The target is a MerR family transcriptional regulator from Bacillales.

Target sequence: MKISDVAERTGLSVHTIRFYEKSGLFPKVKRSENGIREFVEADIEFLQFMAVLKKTGMSLEDISEFMKEGCILERLESGEMPNVPVENRLSILLRHLENIEAKKRELELVEDSVRRKISYYEKYLTNS

Starting binder: MSRGERERRKRREIDRLSARMMQIWNWFEELGGEGDDEETDLPAALTREFYILMKRLQRVLAQ

Backbone model:
Amino acid sequence: MKISDVAERTGLSVHTIRFYEKSGLFPKVKRSENGIREFVEADIEFLQFMAVLKKTGMSLEDISEFMKEGCILERLESGEMPNVPVENRLSILLRHLENIEAKKRELELVEDSVRRKISYYEKYLTNS
Amino acid sequence: MSRGERERRKRREIDRLSARMMQIWNWFEELGGEGDDEETDLPAALTREFYILMKRLQRVLAQ
């Protein structure tokens, strides 16, 4: 699929997709015989995952380390990938998951607080 | 310079690089590169800056 198809599917502009490709955040995309960028479904999943990591607060130092080896799934299945990069990626994701779980607990407390305030004001309006 | 001062300087450099890199990343996500700069090379210039900052960040992290 072409860069315009990716833009439609991800909601990203073509400029943003080019930024990802050229900035080192995203692996270099294969080109067709005519020199046109050709994206695959795995590329879309990777773009969406990277956006999620940023949105959920992963530090740039962790993102840069996670991205060093690019999209590695095919290399892992072929046995071409050494263990150290995989172990590093796993460690980063496990730490990020812990941070996400902590944020989820914080949001539960906030939700409870908001619900109590709503109940208080509803009761006040009913009793006045 | 003491070891503690060197580590604090390293952390400050990481934070400085990360702040600018995040500013550039947010610009692309929020504006899509479609602002008044369509007739200039600003998106390409910011992309090159981000790449340079990424390489410097990686070097600092390897120290």
């Amino acid at each position: 699929m072409k860069i315009s198809d990716v833009a439609e599917r991800t909601g990203l502009s073509v400029h943003t997709i080019r930024f990802y490709e050229k900035s080192g955040l995203f692996p270099k995309v294969k080109r067709s015989e005519n020199g046109i960028r050709e994206f695959v479904e795995a590329d879309i999943e990777f773009l969406q995952f990277m956006a999620v990591l940023k949105k959920t607060g992963m530090s740039l130092e962790d993102i840069s380390e996670f991205m060093k080896e690019g999209c590695i799934l095919e290399r892992l299945e072929s046995g071409e990938m050494p263990n150290v990069p995989v172990e590093n990626r796993l460690s980063i994701l496990l730490r990020h998951l812990e941070n996400i779980e902590a944020k989820k607990r914080e949001l539960e407390l906030v939700e409870d607080s908001v619900r109590r305030k709503i109940s208080y004001y509803e009761k006040y309006l009913t009793n006045s | 310079m003491s070891r503690g001062e060197r580590e604090r300087r390293k952390r400050r450099e990481i934070d400085r690089l990360s702040a600018r890199m995040m500013q550039i990343w947010n610009w692309f996500e929020e504006l899509g590169g479609e602002g008044d700069d369509e007739e200039t090379d600003l998106p390409a210039a910011l992309t090159r800056e981000f790449y340079i900052l990424m390489k410097r960040l990686q070097r600092v992290l390897a120290q």

Every structure and outcome described here comes from a model's prediction, and none from an experiment.

The first mutant changes the binder's phenylalanine 28 to tyrosine, glutamate 34 to isoleucine, proline 43 to tyrosine and leucine 61 to methionine. On the target, Phe28 lies against His15 and Phe19 and makes a backbone hydrogen bond to Thr16, Pro43 grazes His15, and Leu61 meets Glu61; Glu34 has no steady partner. Predicted affinity is lower, so the starting design remains our baseline. Tyr43 reaches His15, but Tyr28 keeps only Phe19, a loss that may outweigh the gain.

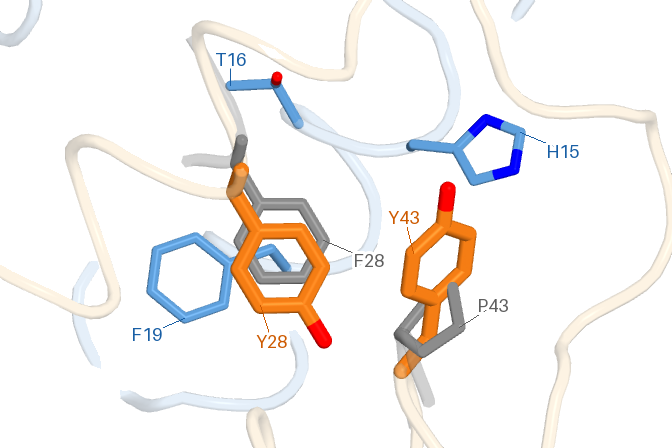
Phenylalanine 28 to tyrosine and proline 43 to tyrosine near the target's His15, Thr16 and Phe19, with old side chains gray, new ones orange and target residues blue. Dashes in these pictures mark polar contacts in a single prediction; some don't hold up in repeat predictions, and the text doesn't count them.

Now take proline 43 to glutamine alone, at that second-helix position grazing the target's His15. The modelled interaction gets stronger, and this becomes the baseline. Gln43 rests against His15, while the binder's loop residues Asp37 and Glu39 pick up the target's Arg18. A longer, flexible side chain probably suits this polar edge and lets the loop settle.

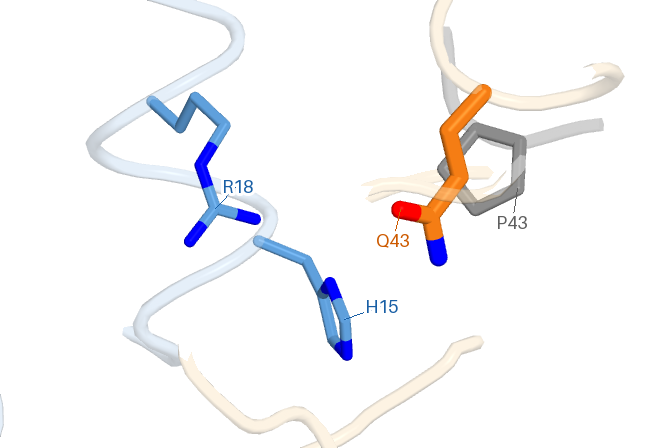
Proline 43 to glutamine, with the target's His15 and Arg18.

Next is aspartate 41 to glutamate, at a binder position with no steady target contact. Predicted affinity is about the same, and we keep the baseline. Glu41 finds no partner either, and a backbone hydrogen bond from the binder's Gly32 to the target's Ser13 disappears at no evident cost.

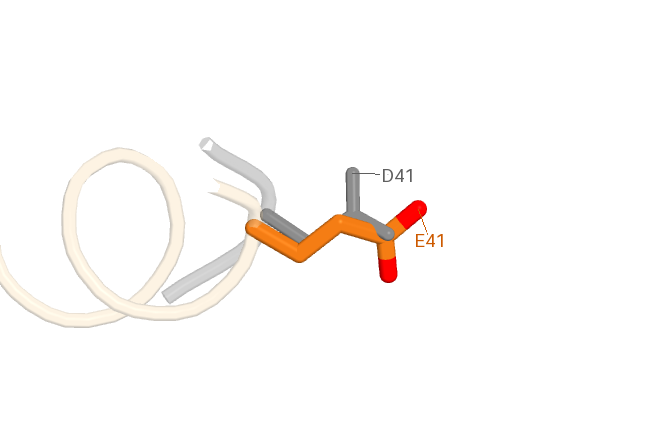
Aspartate 41 to glutamate, with no target residue near enough to draw.

We turn to methionine 21 to isoleucine, methionine 22 to threonine, phenylalanine 28 to asparagine and glutamate 38 to glutamine. Both methionines cover the target's Leu60, Met22 also meets Lys54, Phe28 engages Thr16 and Phe19, and Glu38 brushes His15 and Arg18. Predicted affinity is far lower, and the model cannot place the binder reliably. Shortening the first helix's hydrophobic side chains probably removes much of its grip.

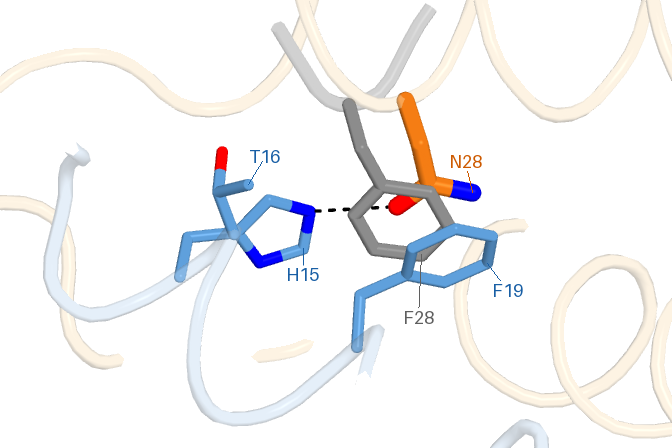
Phenylalanine 28 to asparagine, with the target's His15, Thr16 and Phe19.

Consider arginine 11 to methionine, phenylalanine 50 to isoleucine, leucine 57 to tyrosine and leucine 61 to phenylalanine. Arg11 forms a salt bridge with the target's Glu61, which Leu61 also touches; Phe50 sits against its Phe19, Ser23 and Leu25, and Leu57 against its Leu60. The modelled interaction gets much weaker, with no dependable arrangement emerging. The lost charge pair, the missing ring and the added bulk could each contribute.

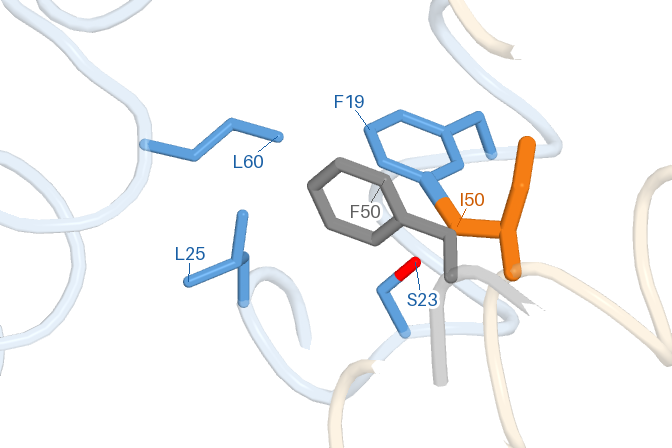
Phenylalanine 50 to isoleucine, with the target's Phe19, Ser23, Leu25 and Leu60.

The next mutant combines aspartate 36 to glutamate, glutamate 39 to leucine, leucine 57 to histidine and leucine 61 to phenylalanine. On the target, Asp36 skims His15, Glu39 touches Arg18 and pairs with Lys22, and the leucines meet Leu60 and Glu61, respectively. Predicted affinity decreases sharply. Leu39 reaches His15 and Arg18 but cannot form a salt bridge, His57 trades Leu60 for Glu61, and the binder's Asp15 comes close to the like-charged Glu61. Poorer charge matching is one plausible cause.

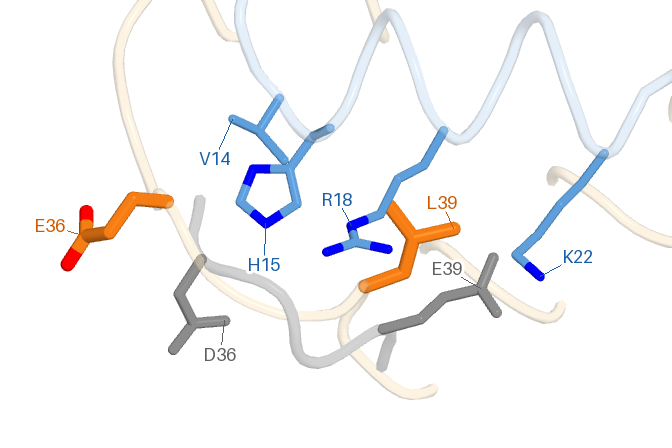
Glutamate 39 to leucine and aspartate 36 to glutamate, with the target's Val14, His15, Arg18 and Lys22.

Now come aspartate 37 to glutamate, tyrosine 51 to serine, methionine 54 to leucine and leucine 61 to isoleucine. Asp37 has a backbone hydrogen bond to the target's Arg18, Tyr51 leans on its Ser23, Met54 on its Leu25 and Ser64, and Leu61 on its Glu61. Predicted affinity is higher, and all four mutations enter the baseline. Glu37 and Ser51 keep their partners, Leu54 shifts to Gly24, Ile61 adds Glu65, and the binder's Ile14 gains Glu61. More compact side chains may seat the second helix better, though no mutation can be credited individually.

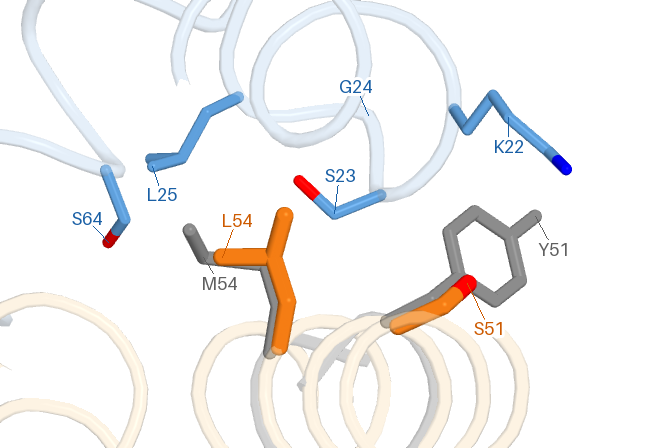
Methionine 54 to leucine and tyrosine 51 to serine, with the target's Lys22, Ser23, Gly24, Leu25 and Ser64.

From here we try phenylalanine 28 to methionine, leucine 31 to alanine, glycine 32 to glutamine and isoleucine 61 to leucine. The first three all touch the target's His15, the glycine only faintly; Phe28 also holds Thr16 and Phe19, and Ile61 spans Glu61 and Glu65. This set is expected to hurt. Met28 retains only Phe19, Ala31 and Gln32 have no steady partners, and Leu61 lacks Glu65. Uncovering His15 may be part of the cost.

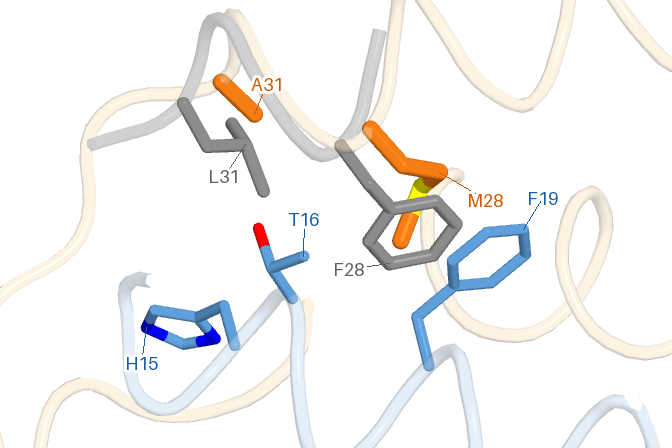
Phenylalanine 28 to methionine and leucine 31 to alanine, with the target's His15, Thr16 and Phe19.

Take glutamate 29 to leucine, glutamate 39 to aspartate, phenylalanine 50 to glutamine and serine 51 to valine. The glutamates form salt bridges with the target's Lys54 and Lys22, respectively, while Phe50 covers its Phe19, Ser23 and Leu25, and Ser51 adjoins Ser23. Predicted affinity is much lower, and the binder's position becomes uncertain. Removing one acid, shortening another and putting a polar amide on a hydrophobic patch probably all work against it.

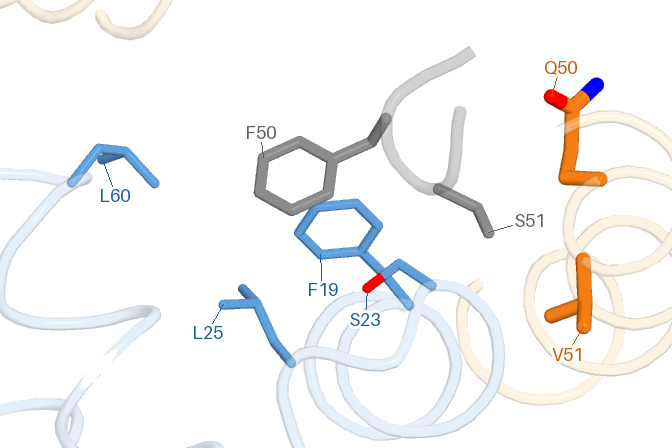
Phenylalanine 50 to glutamine and serine 51 to valine, laid onto the baseline's pose, with the target's Phe19, Ser23, Leu25 and Leu60.

What about phenylalanine 50 to leucine by itself, against the target's Phe19, Ser23 and Leu25? The modelled interaction gets far weaker. Leu50 touches the same residues, but the binder's Ile24, Phe28 and Leu31 lose hold of Phe19, Thr16 and His15, respectively. Its Ser18 gains hydrogen bonds to the target's backbone, while its Asp15 nears the acidic Glu61. The ring seems to set how the whole binder sits, which hydrophobicity alone does not achieve.

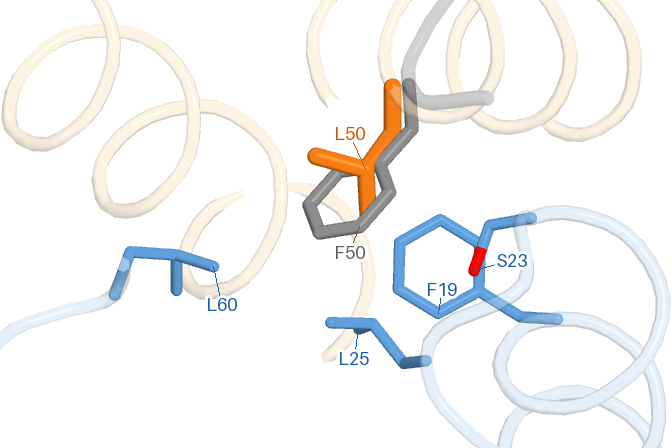
Phenylalanine 50 to leucine, with the target's Phe19, Ser23, Leu25 and Leu60.

Here we have phenylalanine 28 to tryptophan, glutamate 34 to asparagine, aspartate 36 to glutamate and glutamate 39 to histidine. On the target, Phe28 engages His15, Thr16 and Phe19, Asp36 brushes Arg18, and Glu39 holds Arg18 and Lys22; Glu34 is free. Predicted affinity decreases greatly. Trp28 keeps His15 and Phe19 without the Thr16 hydrogen bond, and His39 has no steady partner. The larger ring and the loosened loop are both suspects.

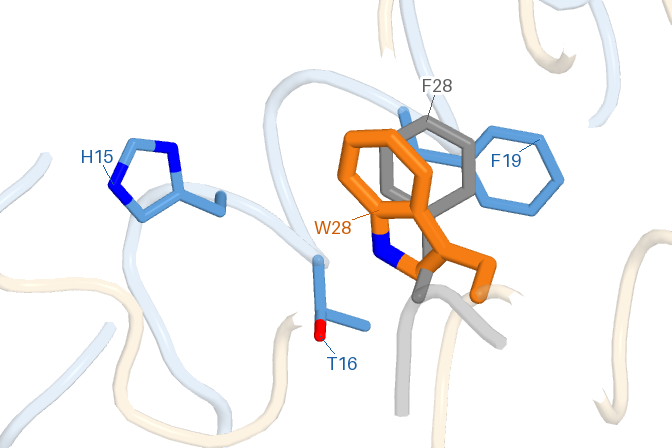
Phenylalanine 28 to tryptophan, with the target's His15, Thr16 and Phe19.

Another mutant carries phenylalanine 28 to lysine, glutamate 29 to alanine, phenylalanine 50 to methionine and leucine 54 to alanine. Both rings touch the target's Phe19, Glu29 pairs with its Lys54, and Leu54 rests on its Gly24. These mutations are expected to hurt badly, and the model settles on no convincing complex. Losing both rings along with a salt bridge probably leaves too little to anchor the binder.

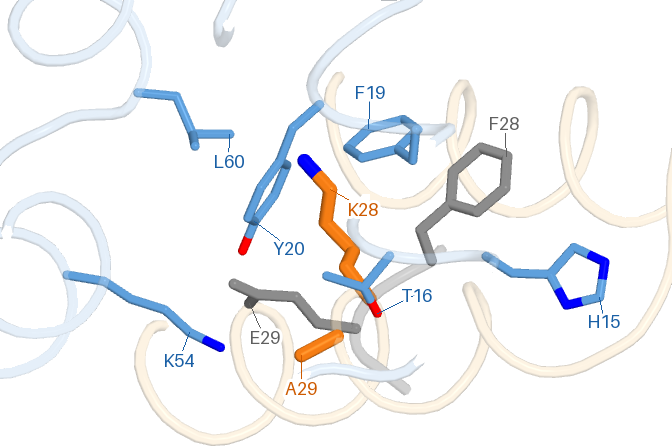
Phenylalanine 28 to lysine and glutamate 29 to alanine, with the target's His15, Thr16, Phe19, Tyr20, Lys54 and Leu60.

We move to glycine 33 to serine, glutamate 39 to lysine, threonine 47 to isoleucine and leucine 57 to tyrosine. On the target, Gly33 skims His15, Glu39 holds Arg18 and Lys22, Thr47 meets Phe19, Lys22 and Ser23, and Leu57 grazes Leu60, Glu61 and Ser64. Predicted affinity is far lower. Tyr57 gains a hydrogen bond to Glu61's backbone, but Ile47 loses Ser23, the binder's Ile61 disengages, and Lys39 finds no partner. That lysine is probably repelled by the positive Arg18 and Lys22.

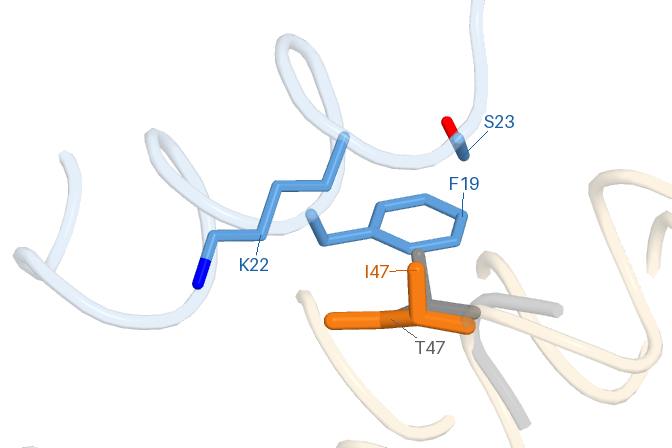
Threonine 47 to isoleucine, with the target's Phe19, Lys22 and Ser23.

Now consider phenylalanine 28 to tryptophan, glycine 32 to histidine, glycine 33 to asparagine and serine 51 to histidine. Phe28 engages the target's His15, Thr16 and Phe19, the glycines brush His15, and Ser51 touches Ser23. The modelled interaction gets much weaker. Asn33 reaches His15 and His51 hydrogen-bonds to Ser23's backbone, yet Trp28 again lacks the Thr16 bond and the binder's loop releases Arg18. Besides the bulkier ring, replacing flexible glycines may distort the turn.

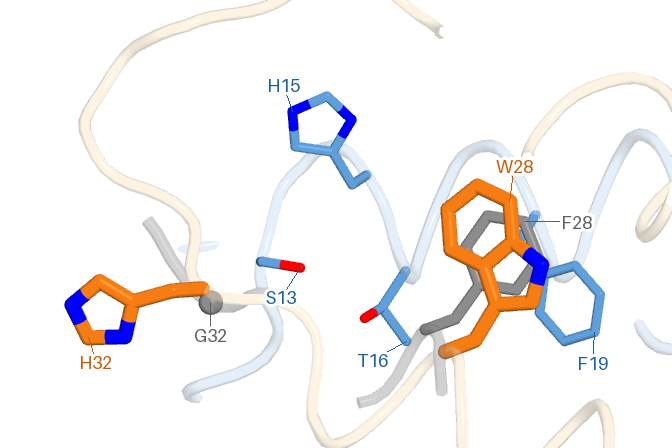
Phenylalanine 28 to tryptophan and glycine 32 to histidine, with the target's Ser13, His15, Thr16 and Phe19.

Then comes phenylalanine 28 to leucine alone, beside the target's His15, Thr16 and Phe19. Predicted affinity decreases steeply. Leu28 keeps only Phe19, and the binder's Ile24, Leu31 and Glu39 lose Phe19, His15 and Arg18, respectively. This isolates what the combinations suggest: phenylalanine's size and flat shape appear to fit here and to position its neighbors.

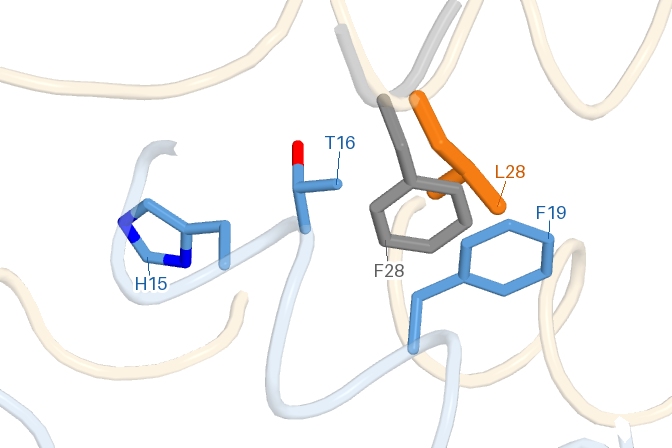
Phenylalanine 28 to leucine, with the target's His15, Thr16 and Phe19.

Isoleucine 14 to leucine alters a binder residue lying against the target's Glu61. Predicted affinity is essentially unchanged, so the baseline stands. Leu14 only grazes Glu61, while the binder's Gln58 gains a hydrogen bond to the target's Ser64. These small shifts may cancel, or simply matter little.

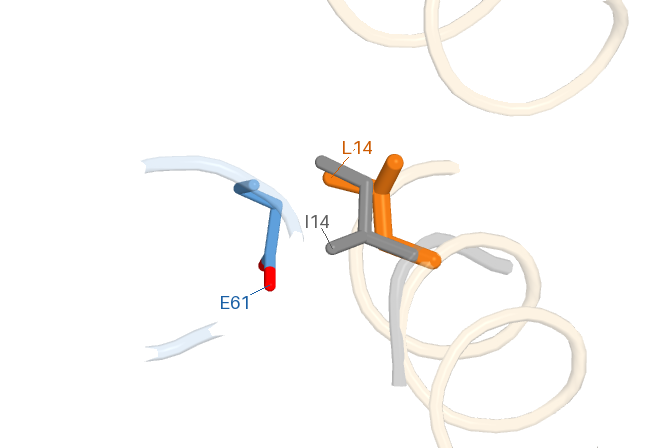
Isoleucine 14 to leucine, with the target's Glu61.

Next we combine alanine 19 to arginine, leucine 31 to asparagine, glutamine 43 to glutamate and isoleucine 61 to leucine. Ala19 has no steady partner, Leu31 and Gln43 touch the target's His15, and Ile61 meets its Glu61 and Glu65. The modelled interaction holds about level, and the baseline stays. Leu61 keeps both partners. His15 loses the binder's residues 28 and 31, and Arg18 loses Glu39, but a new hydrogen bond from Glu43 to His15 may compensate.

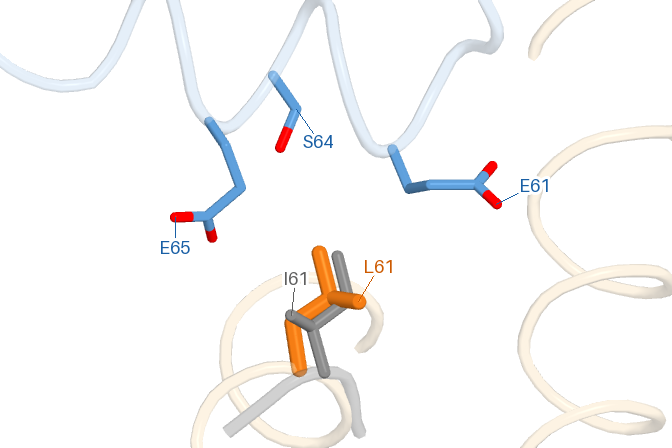
Isoleucine 61 to leucine, with the target's Glu61, Ser64 and Glu65.

Take glutamine 43 to lysine, again next to the target's His15. This mutation is expected to hurt. Lys43 still touches His15, but the binder's Glu37 and Glu39 both let go of the target's Arg18. A positive charge near that arginine probably disturbs the acidic loop.

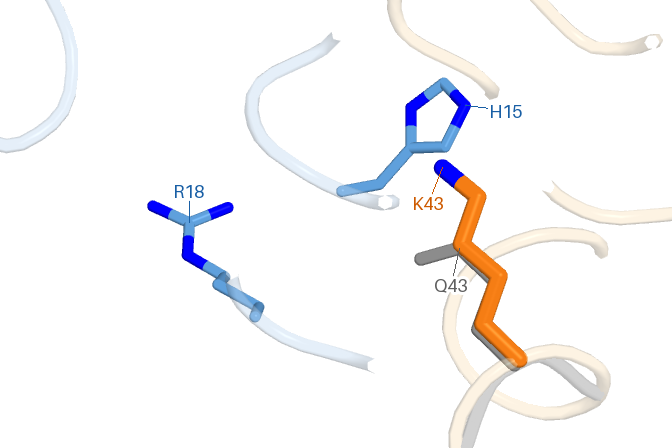
Glutamine 43 to lysine, with the target's His15 and Arg18.

The best design overall therefore carries aspartate 37 to glutamate, proline 43 to glutamine, tyrosine 51 to serine, methionine 54 to leucine and leucine 61 to isoleucine. Its predicted affinity is far higher than the starting binder's, and its interface is modelled with confidence.

Final binder: MSRGERERRKRREIDRLSARMMQIWNWFEELGGEGDEEETDLQAALTREFSILLKRLQRVIAQ

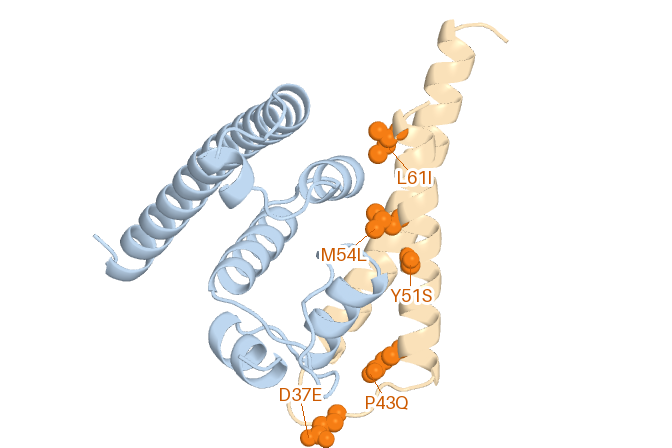
The whole final complex, with the target pale blue, the binder pale orange and side chains that differ from the start as orange spheres.

So what does this target want? The predictions favor phenylalanine at binder positions 28 and 50, both against the target's Phe19; leucine at either is expected to hurt greatly. The binder's Trp25, never mutated here, lies among the target's Phe19, Tyr20, Leu25, Leu60 and Ile63, with Met21 and Met22 extending the hydrophobic cover over Leu60.

Around that core, the predictions favor complementary charges: the binder's Glu29 for the target's Lys54, Glu39 for Arg18 and Lys22, and Arg11 for Glu61, although these are only tested in combinations. Position 43 suits glutamine, or possibly glutamate, beside the target's His15. Compact residues at binder positions 51 and 54 and an aliphatic one at 61 are favored as a group, while 14 and 41 tolerate conservative swaps. The predictions argue against replacing either phenylalanine, putting positive charge at 39 or 43, and, less certainly, putting rings at 57 and 61.